The target is a DUF1064 domain-containing protein from Planctomycetia: MNATEKRFEQNVLWTLKAAGEVKSWRYEAVKFRLANNTFYTPDFMVNRADGLVEFVDVKGSGGWEQHTRIKIKVCAEQYPEFVFAGYTEARGSRNRGEFNREEF

The starting binder is a nanobody: QVQLQESGGGLVQSGGSLRLSCAASRNISILDTVGWYRQAPGNQRELVASIYGDDRTYYVDSVKGRFTISRDIAENTVYLQMNSLNPEDTAVYYCKGERVRNFDIDYYWGKGTQVTVSS

Co-folded model of the target and the binder:
């Protein structure tokens, strides 16, 4: 777990749990096979309080690799029973530890 | 809207103690998390400690056993007790509040208070 993912866990996941939106989570718990020799491992599997399972990918302020964004989109279409979200850490030293959510 | 104001910074000798305060303009219990961050010159802002709505606390390794975060709901204030200070603790310390709205989080930052630890 890298430094950005550690900040995400403490600032987002624990905060969402304290607020009653999230029950629990697991780091890199699932690996999706999208096609032959093509895989996607979300950073977190999140058990939501509303009963849905959400898979989360976390990125620093540098943004998403093109291939990662494509893989998340493919997963979201193949598994409509799950939520797929990406979080990007905000740019600038004053905003470090803030994350913006995008749902796919 | 919640406004946060830090106080308690200053100059202290190595080995000394300071207590930082983060006062909220509204009932502080509407914040799901309050955290302390610090930024030394030339470095990025880093988390130091957090206190969550259920009173769970978190500390980064460099401050464990030396710093204590606490909340006083009656005073609408979160504290950071800093003991056994060393020059590496020199930084501007910022208070951050987080309020959850569904899966969105609103962030509230104080303006910071300078802590300087001399040898």
């Amino acid at each position: 777990m890298n430094a950005t993912e550690k900040r995400f866990e403490q600032n987002v996941l624990w905060t969402l749990k304290a607020a009653g939106e999230v029950k629990s989570w697991r780091y890199e718990a699932v690996k999706f096979r999208l096609a032959n020799n093509t895989f996607y491992t979300p950073d977190f599997m999140v058990n939501r309080a509303d009963g849905l399972v959400e898979f989360v990918d976390v990125k620093g302020s540098g943004g998403w690799e093109q291939h990662t964004r494509i893989k998340i989109k493919v997963c979201a279409e193949q598994y409509p029973e799950f939520v797929f979200a990406g979080y990007t850490e905000a740019r600038g030293s004053r905003n470090r530890g803030e994350f913006n959510r995008e749902e796919f | 809207q919640v406004q946060l104001q830090e106080s308690g910074g200053g100059l202290v000798q190595s080995g000394g103690s300071l207590r930082l305060s983060c006062a909220a303009s509204r009932n502080i219990s509407i914040l799901d998390t309050v955290g302390w961050y610090r930024q030394a010159p030339g470095n990025q802002r880093e988390l130091v400690a957090s206190i969550y709505g259920d009173d769970r606390t978190y500390y980064v390794d460099s401050v464990k056993g030396r710093f204590t975060i606490s909340r006083d709901i009656a005073e609408n204030t979160v504290y950071l007790q800093m003991n056994s200070l060393n020059p590496e603790d020199t930084a501007v310390y910022y208070c951050k509040g987080e309020r959850v709205r569904n899966f969105d989080i609103d962030y509230y930052w104080g303006k910071g208070t300078q802590v300087t630890v001399s040898s």

The site centers on a target helix carrying Gln10, Asn11, Val12, Trp14, Thr15, Leu16 and Ala19, and extends to nearby loops and strands, including Glu21, Glu98 and Phe99. All three binder CDR loops and some framework residues touch it. Numbering is sequential along each chain and follows no antibody scheme.

Every structure and binding effect here comes from computational prediction, with nothing measured in a laboratory. Each variant mutates the working design, the best binder so far, which is initially the starting nanobody.

## Variant 1: R56S, F103R

Binder Arg56 rests on target Trp14, and binder Phe103 lies against target Leu16, Glu21, Arg48 and Arg101. Once both are mutated, the binder is predicted to grip far more loosely than the working design. No reliable pose emerges. An arginine beside two target arginines may be repelled, though either mutation could be responsible.

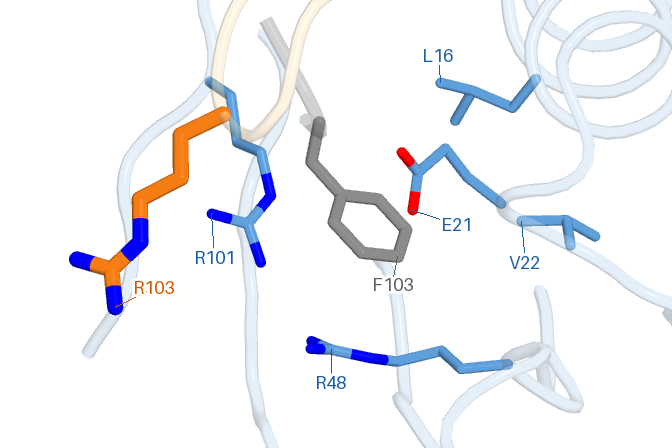
F103R laid onto the earlier pose, with the old side chain gray, the new one orange, and target residues including Leu16, Arg48 and Arg101 blue. Only one of the repeated predictions is pictured each time, with dashes for its possible hydrogen bonds; some don't hold up in repeat predictions, and the text doesn't count them.

## Variant 2: T33V, R56D, E98Y, N102S

Binder Thr33 and Glu98 hydrogen-bond to target Thr15, while Arg56 touches target Trp14 and Asn102 grazes target Leu16 and Glu21. With these mutations, the modelled hold loosens. Both bonds to Thr15 vanish, as do others to target Gln10 and Asn11, losses that may outweigh a new salt bridge and added packing.

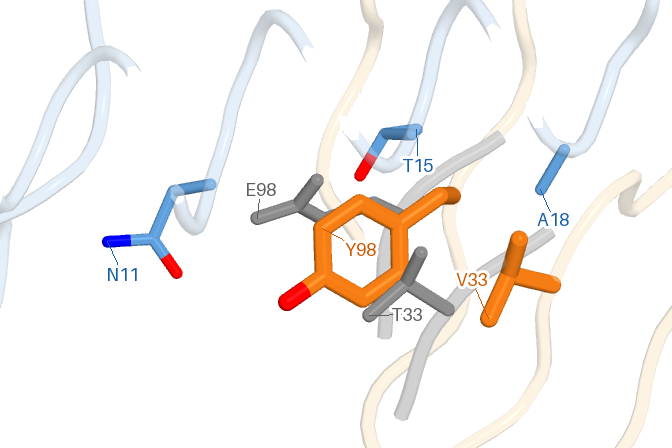
E98Y and T33V beside target Asn11, Thr15 and Ala18.

## Variant 3: R56Q, Y58K, N102D, F103Y

Binder Arg56 and Tyr58 cover target Trp14 and Gln10 respectively, while binder Asn102 and Phe103 sit by target Leu16 and Glu21. The computed verdict is greatly reduced binding. The binder cannot be placed with confidence, so contacts offer no explanation.

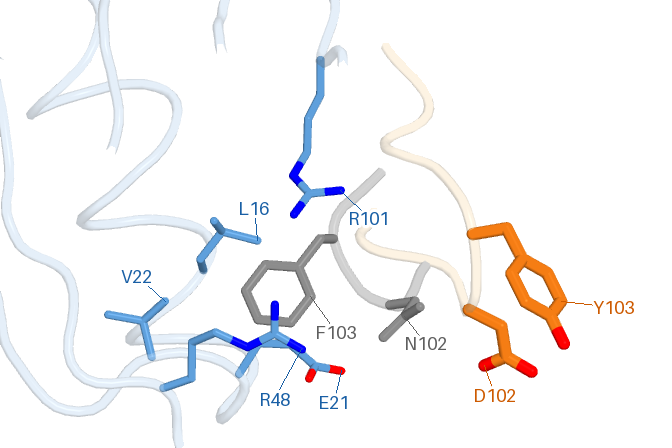
F103Y and N102D laid onto the earlier pose near target Leu16, Glu21 and Arg48.

## Variant 4: Y107F

Binder Tyr107 leans on target Glu98 and hydrogen-bonds to the backbone of target Phe99. In predicted binding, Y107F makes the binder inferior to the working design. The ring still meets Glu98, but the hydrogen bond is gone. Since only a hydroxyl is removed, that bond probably matters.

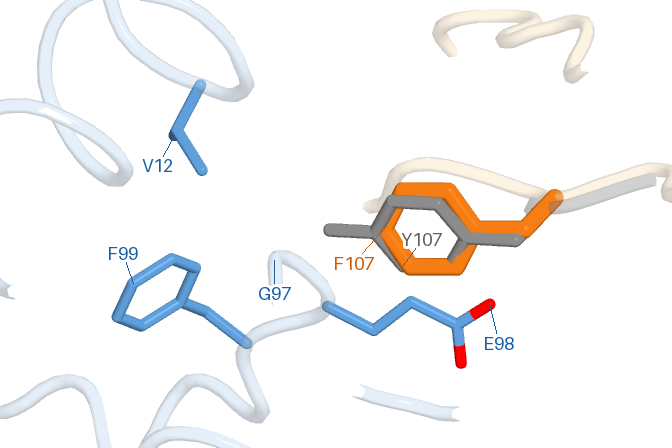
Y107F beside target Glu98 and Phe99.

## Variant 5: Y52G, Y58R, I105L, Y107R

Binder Tyr52, Tyr58 and Ile105 line the target helix, and Tyr107 bonds to target Phe99. The calculated effect on binding is strongly unfavorable. No trustworthy pose results, perhaps because removing three aromatic rings strips away too much contact surface.

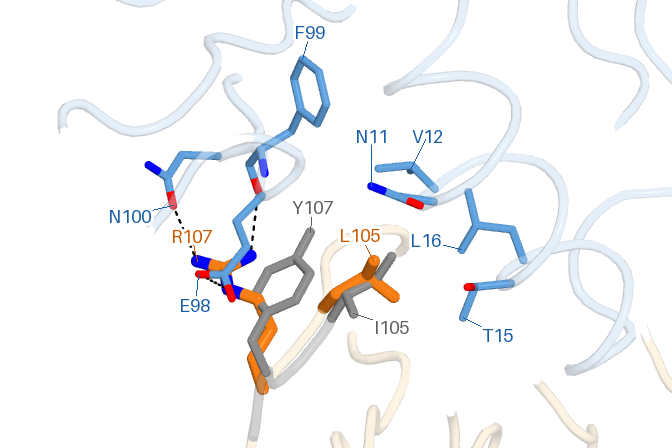
Y107R and I105L near target Val12, Glu98 and Phe99.

## Variant 6: E98I

Binder Glu98, in CDR3, hydrogen-bonds to target Thr15. Once E98I is made, the binder is expected to grip more tightly, and this becomes the working design. Ile98 packs against target Asn11 and Thr15, and the backbones of binder Asn102 and Phe103 gain bonds to target Glu21. Isoleucine plausibly covers the helix without the cost of pulling a charge out of water.

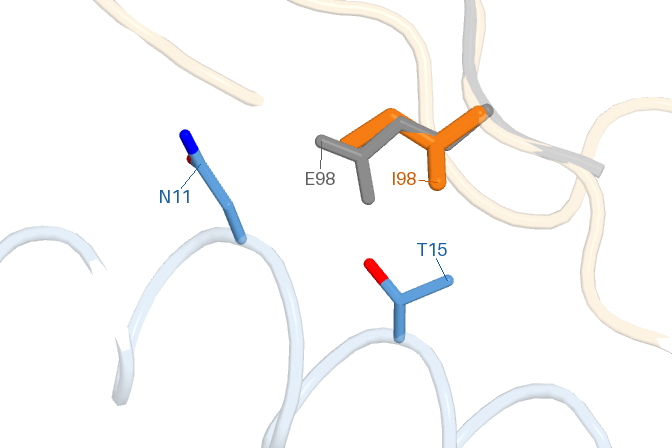
E98I beside target Asn11 and Thr15.

## Variant 7: R56D, N102D, F103H, I105M

Binder Arg56 touches target Trp14, Asn102 and Phe103 bond to target Glu21, and Ile105 meets target Val12. With these mutations, the predicted hold loosens sharply. Met105 reaches more of the helix, but binder positions 102 and 103 disengage, which likely costs more than the methionine gains.

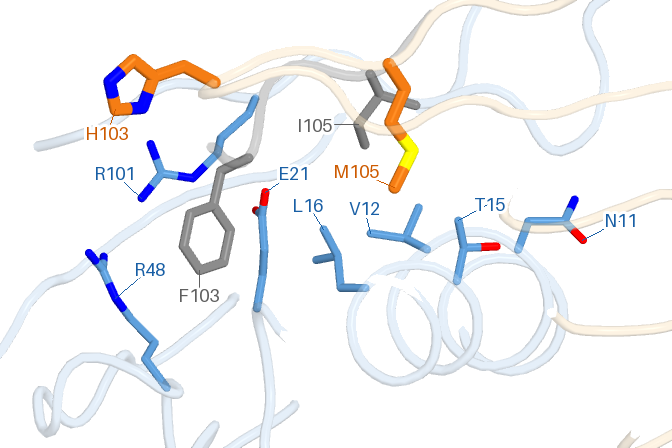
F103H and I105M near target Val12, Leu16 and Glu21.

## Variant 8: R56S, F103T

Binder Arg56 lies on target Trp14, and Phe103 nestles among target Leu16, Glu21, Val22, Arg48 and Arg101. The modelled verdict is much reduced binding. Neither replacement keeps a lasting contact. Threonine is probably too small to span the ring's patch, although its effect is not isolated.

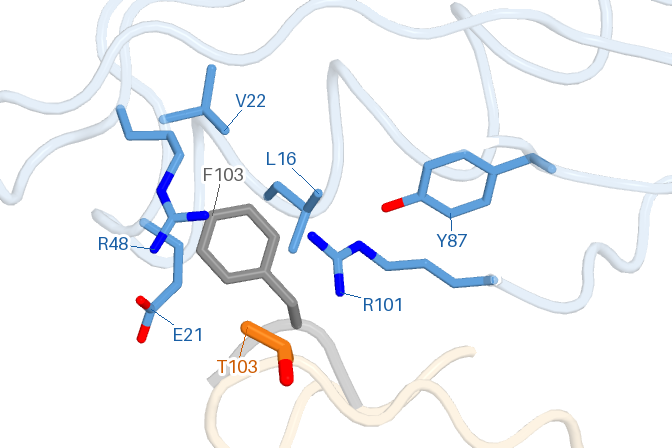
F103T near target Leu16, Val22, Arg48 and Arg101.

## Variant 9: D32N, Y107Q

Binder Asp32 touches target Ala19, and Tyr107 engages target Glu98 and Phe99. In computed binding, this pair leaves the binder far inferior to the working design. Its placement becomes uncertain. Losing the tyrosine is a reasonable suspect given Y107F, but D32N may contribute.

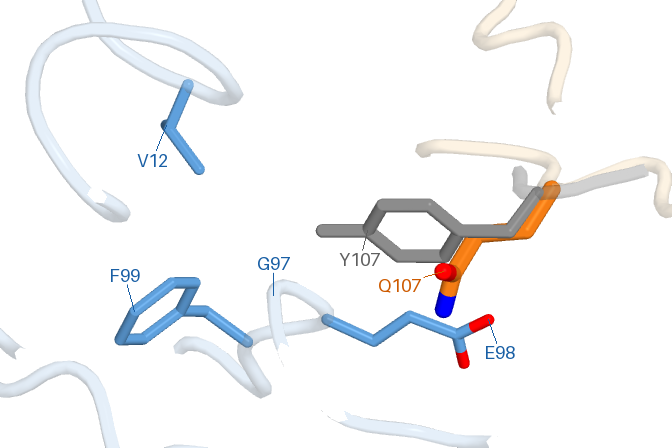
Y107Q laid onto the earlier pose beside target Glu98 and Phe99.

## Variant 10: D32F, R56L, Y58P, I105T

The four original residues touch target Ala19, Trp14, Gln10 and Val12, in that order. The predicted effect on binding is very unfavorable. Binder Phe32 and Leu56 pack against the helix, but Pro58 loses contact and Thr105 only brushes the target. Hydrogen bonds to target Gln10 and Asn11 also disappear, and proline may distort the binder's strand.

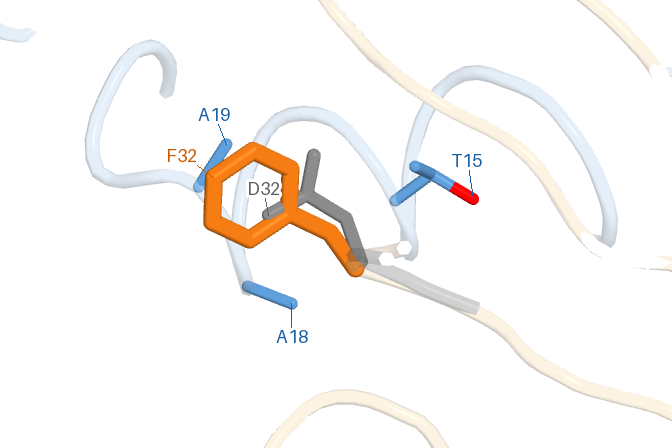
D32F beside target Thr15, Ala18 and Ala19.

## Variant 11: T33I, Y107N

Binder Thr33 hydrogen-bonds to target Thr15, and Tyr107 to the backbone of target Phe99. Once both are replaced, the modelled grip is far looser. There is no dependable pose to inspect, but isoleucine lacks a hydroxyl and asparagine is probably too short to stand in for tyrosine.

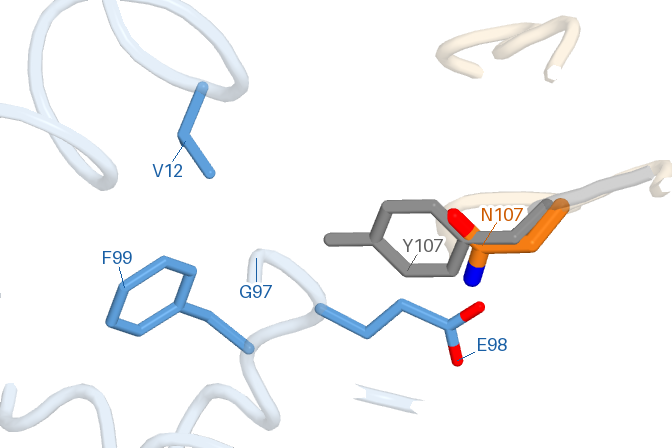
Y107N laid onto the earlier pose near target Glu98 and Phe99.

## Variant 12: T33I, Y107M

The same binder residues, bonded to target Thr15 and Phe99, now both become nonpolar. With this pair, the predicted hold loosens greatly, again without a credible pose. Methionine's length does not rescue the combination, and the share due to T33I remains unknown.

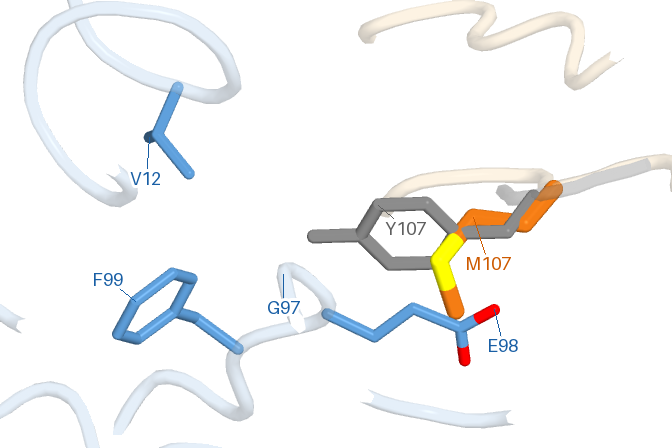
Y107M laid onto the earlier pose by target Glu98 and Phe99.

## Variant 13: D32P, R56W

Binder Asp32 meets target Ala19, and Arg56 meets target Trp14. The computed verdict is improved binding, so both mutations join E98I in the working design. Pro32 covers target Thr15, Ala18 and Ala19, Trp56 lies on target Trp14, and binder Lys96 gains a salt bridge to target Glu98, although some contacts to target Gln10 and Arg96 lapse. Proline's nonpolar ring may suit the alanines, but neither mutation can be credited alone.

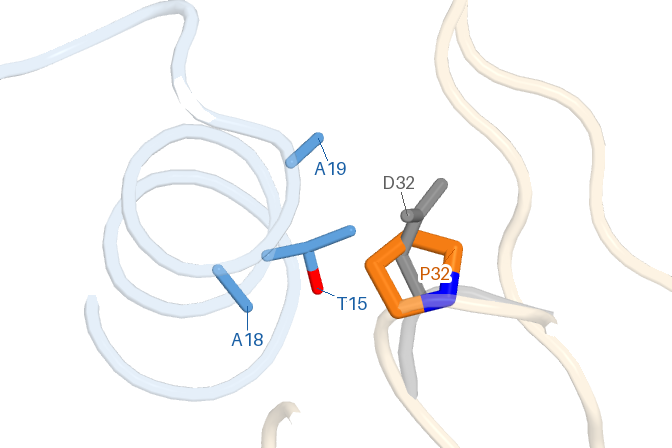
D32P beside target Thr15, Ala18 and Ala19.

## Variant 14: Y58T, N102H, F103L, Y107R

Binder Tyr58 now only grazes target Gln10, whereas Asn102 and Phe103 bond to target Glu21 and Tyr107 to target Phe99. In predicted binding, this variant falls far below the working design. No clear pose is found, possibly because two CDR3 aromatic rings go at once.

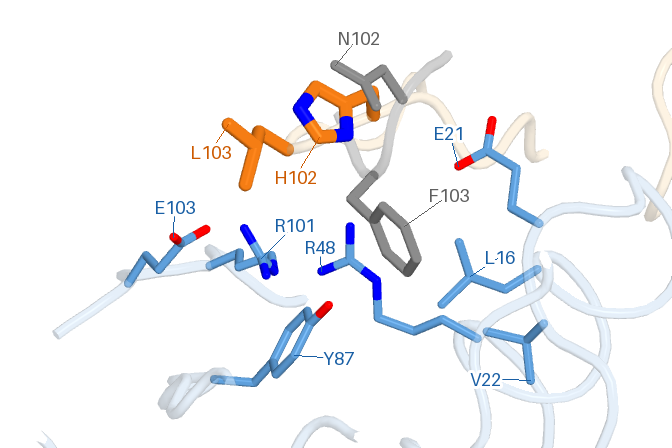
F103L and N102H laid onto the earlier pose near target Leu16, Glu21 and Arg101.

## Variant 15: Y58F, F103N

Binder Tyr58 skims target Gln10, and Phe103 occupies the patch around target Leu16. The modelled effect on binding is unfavorable. Phe58 keeps the light touch, but Asn103 loses the patch, and both backbone bonds to target Glu21 go. That makes F103N the likelier cause.

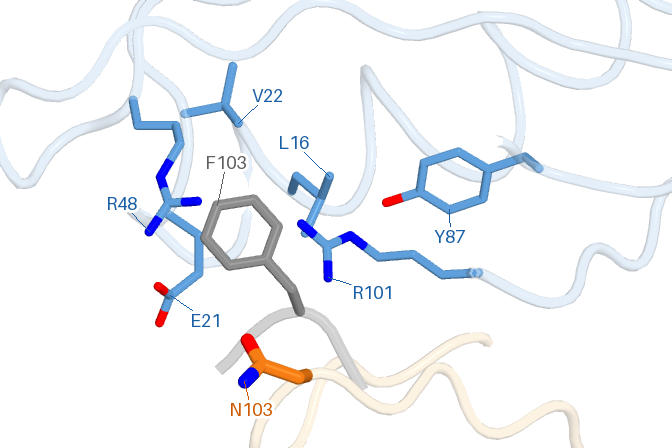
F103N near target Leu16, Glu21, Val22 and Arg48.

## Variant 16: R99K

Binder Arg99 has no persistent contact with the target. Once R99K is made, the binder is expected to grip about as tightly as the working design, which keeps its arginine. Lysine makes no lasting contact either and preserves the charge, which probably explains the indifference.

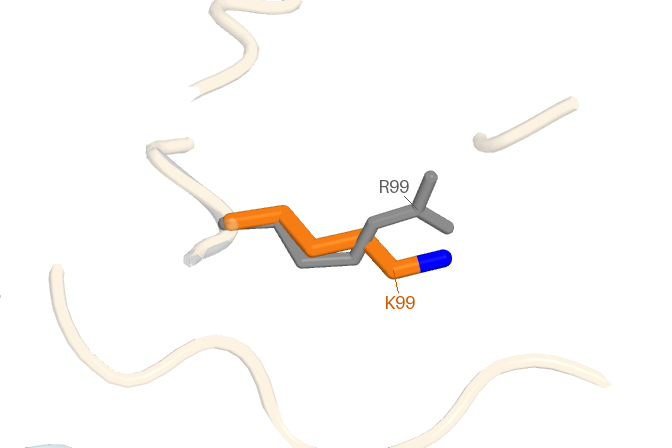
R99K, with no target residue close enough to draw.

## Variant 17: Y58D, I98V, R101K, Y107W

Binder Tyr58 and Arg101 lightly touch target Gln10 and Glu21 respectively, Ile98 covers target Asn11 and Thr15, and Tyr107 bonds to target Phe99. With these mutations, the computed hold loosens markedly. Val98 no longer reaches target Asn11, Trp107 lacks the bond to Phe99, and binder Val100 loses its packing on the helix. These losses probably add up.

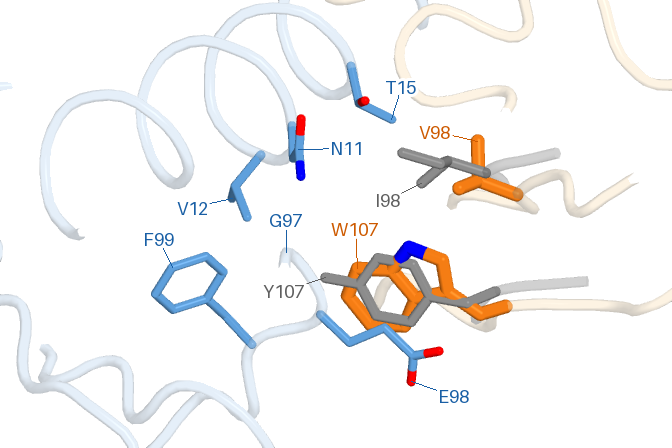
Y107W and I98V near target Asn11, Thr15, Glu98 and Phe99.

## Variant 18: W56D, Y58L, D104R, I105F

Binder Trp56 rests on target Trp14, Tyr58 grazes target Gln10, Asp104 has no stable contact, and Ile105 touches target Val12. The predicted verdict is improved binding, and all four mutations enter the working design. Phe105 spans target Val12, Thr15 and Leu16, Leu58 packs against target Gln10, and Asp56 still meets target Trp14, while binder Arg104 stays unengaged. Broader coverage of the helix is a plausible reason, though no mutation is tested alone.

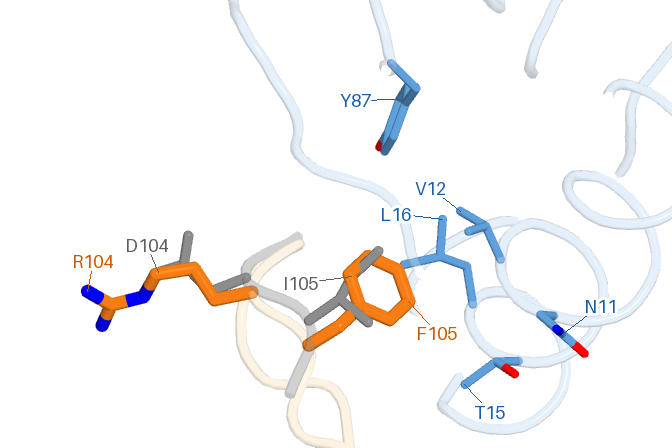
I105F and D104R with target Val12, Thr15 and Leu16.

## Variant 19: Y52N, N102S

Binder Tyr52 packs against target Gln10 and Trp14 and bonds to the Gln10 backbone, while Asn102 bonds through its own backbone to target Glu21. In modelled binding, the pair makes the binder far inferior to the working design. Ser102 preserves its bond, but Asn52 touches target Trp14 and Ala18 and loses Gln10, which points toward Y52N.

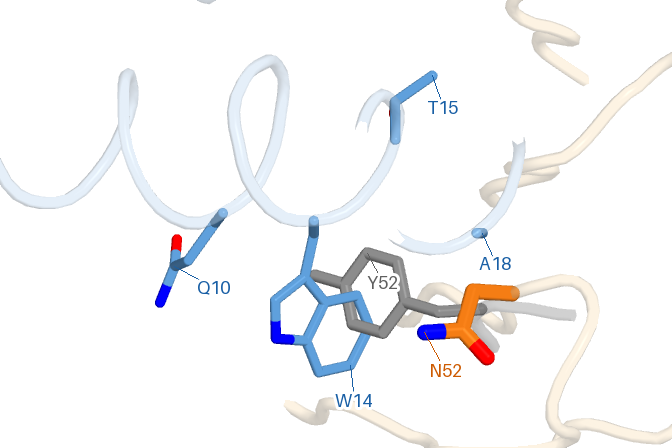
Y52N beside target Gln10, Trp14 and Ala18.

## What the target wants

The best design overall carries D32P, R56D, Y58L, E98I, D104R and I105F. It is predicted to bind far better than the start, with a confidently modelled interface.

Its sequence is: QVQLQESGGGLVQSGGSLRLSCAASRNISILPTVGWYRQAPGNQRELVASIYGDDDTLYVDSVKGRFTISRDIAENTVYLQMNSLNPEDTAVYYCKGIRVRNFRFDYYWGKGTQVTVSS

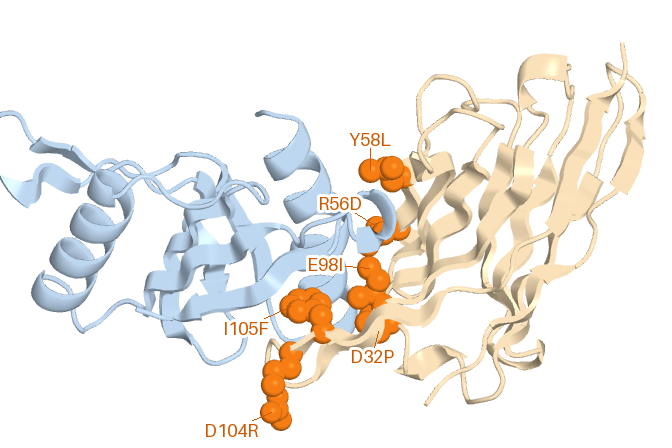
The final complex, with the target pale blue, the binder pale orange and side chains that differ from the start as orange spheres.

The predictions favor nonpolar coverage of the target helix. Isoleucine at binder position 98 has the most direct support, while Pro32, Leu58 and Phe105 arrive in successful combinations. They also favor keeping three binder aromatics: Tyr52 against target Gln10 and Trp14, Phe103 among target Leu16, Val22, Arg48 and Arg101, and Tyr107 with its hydroxyl on the backbone of target Phe99.

Polar links complete the modelled interface, joining binder Thr33 to target Thr15, Lys96 to target Glu98, Gln44 and Arg45 to target Arg96, and the CDR3 backbone to target Glu21. Binder position 56 appears permissive, and position 99 accepts lysine. The changes to avoid are removing the hydroxyl of binder Tyr107 and, judging from combined mutations, replacing Thr33, Tyr52 or Phe103, since every variant that does so is predicted to bind less well.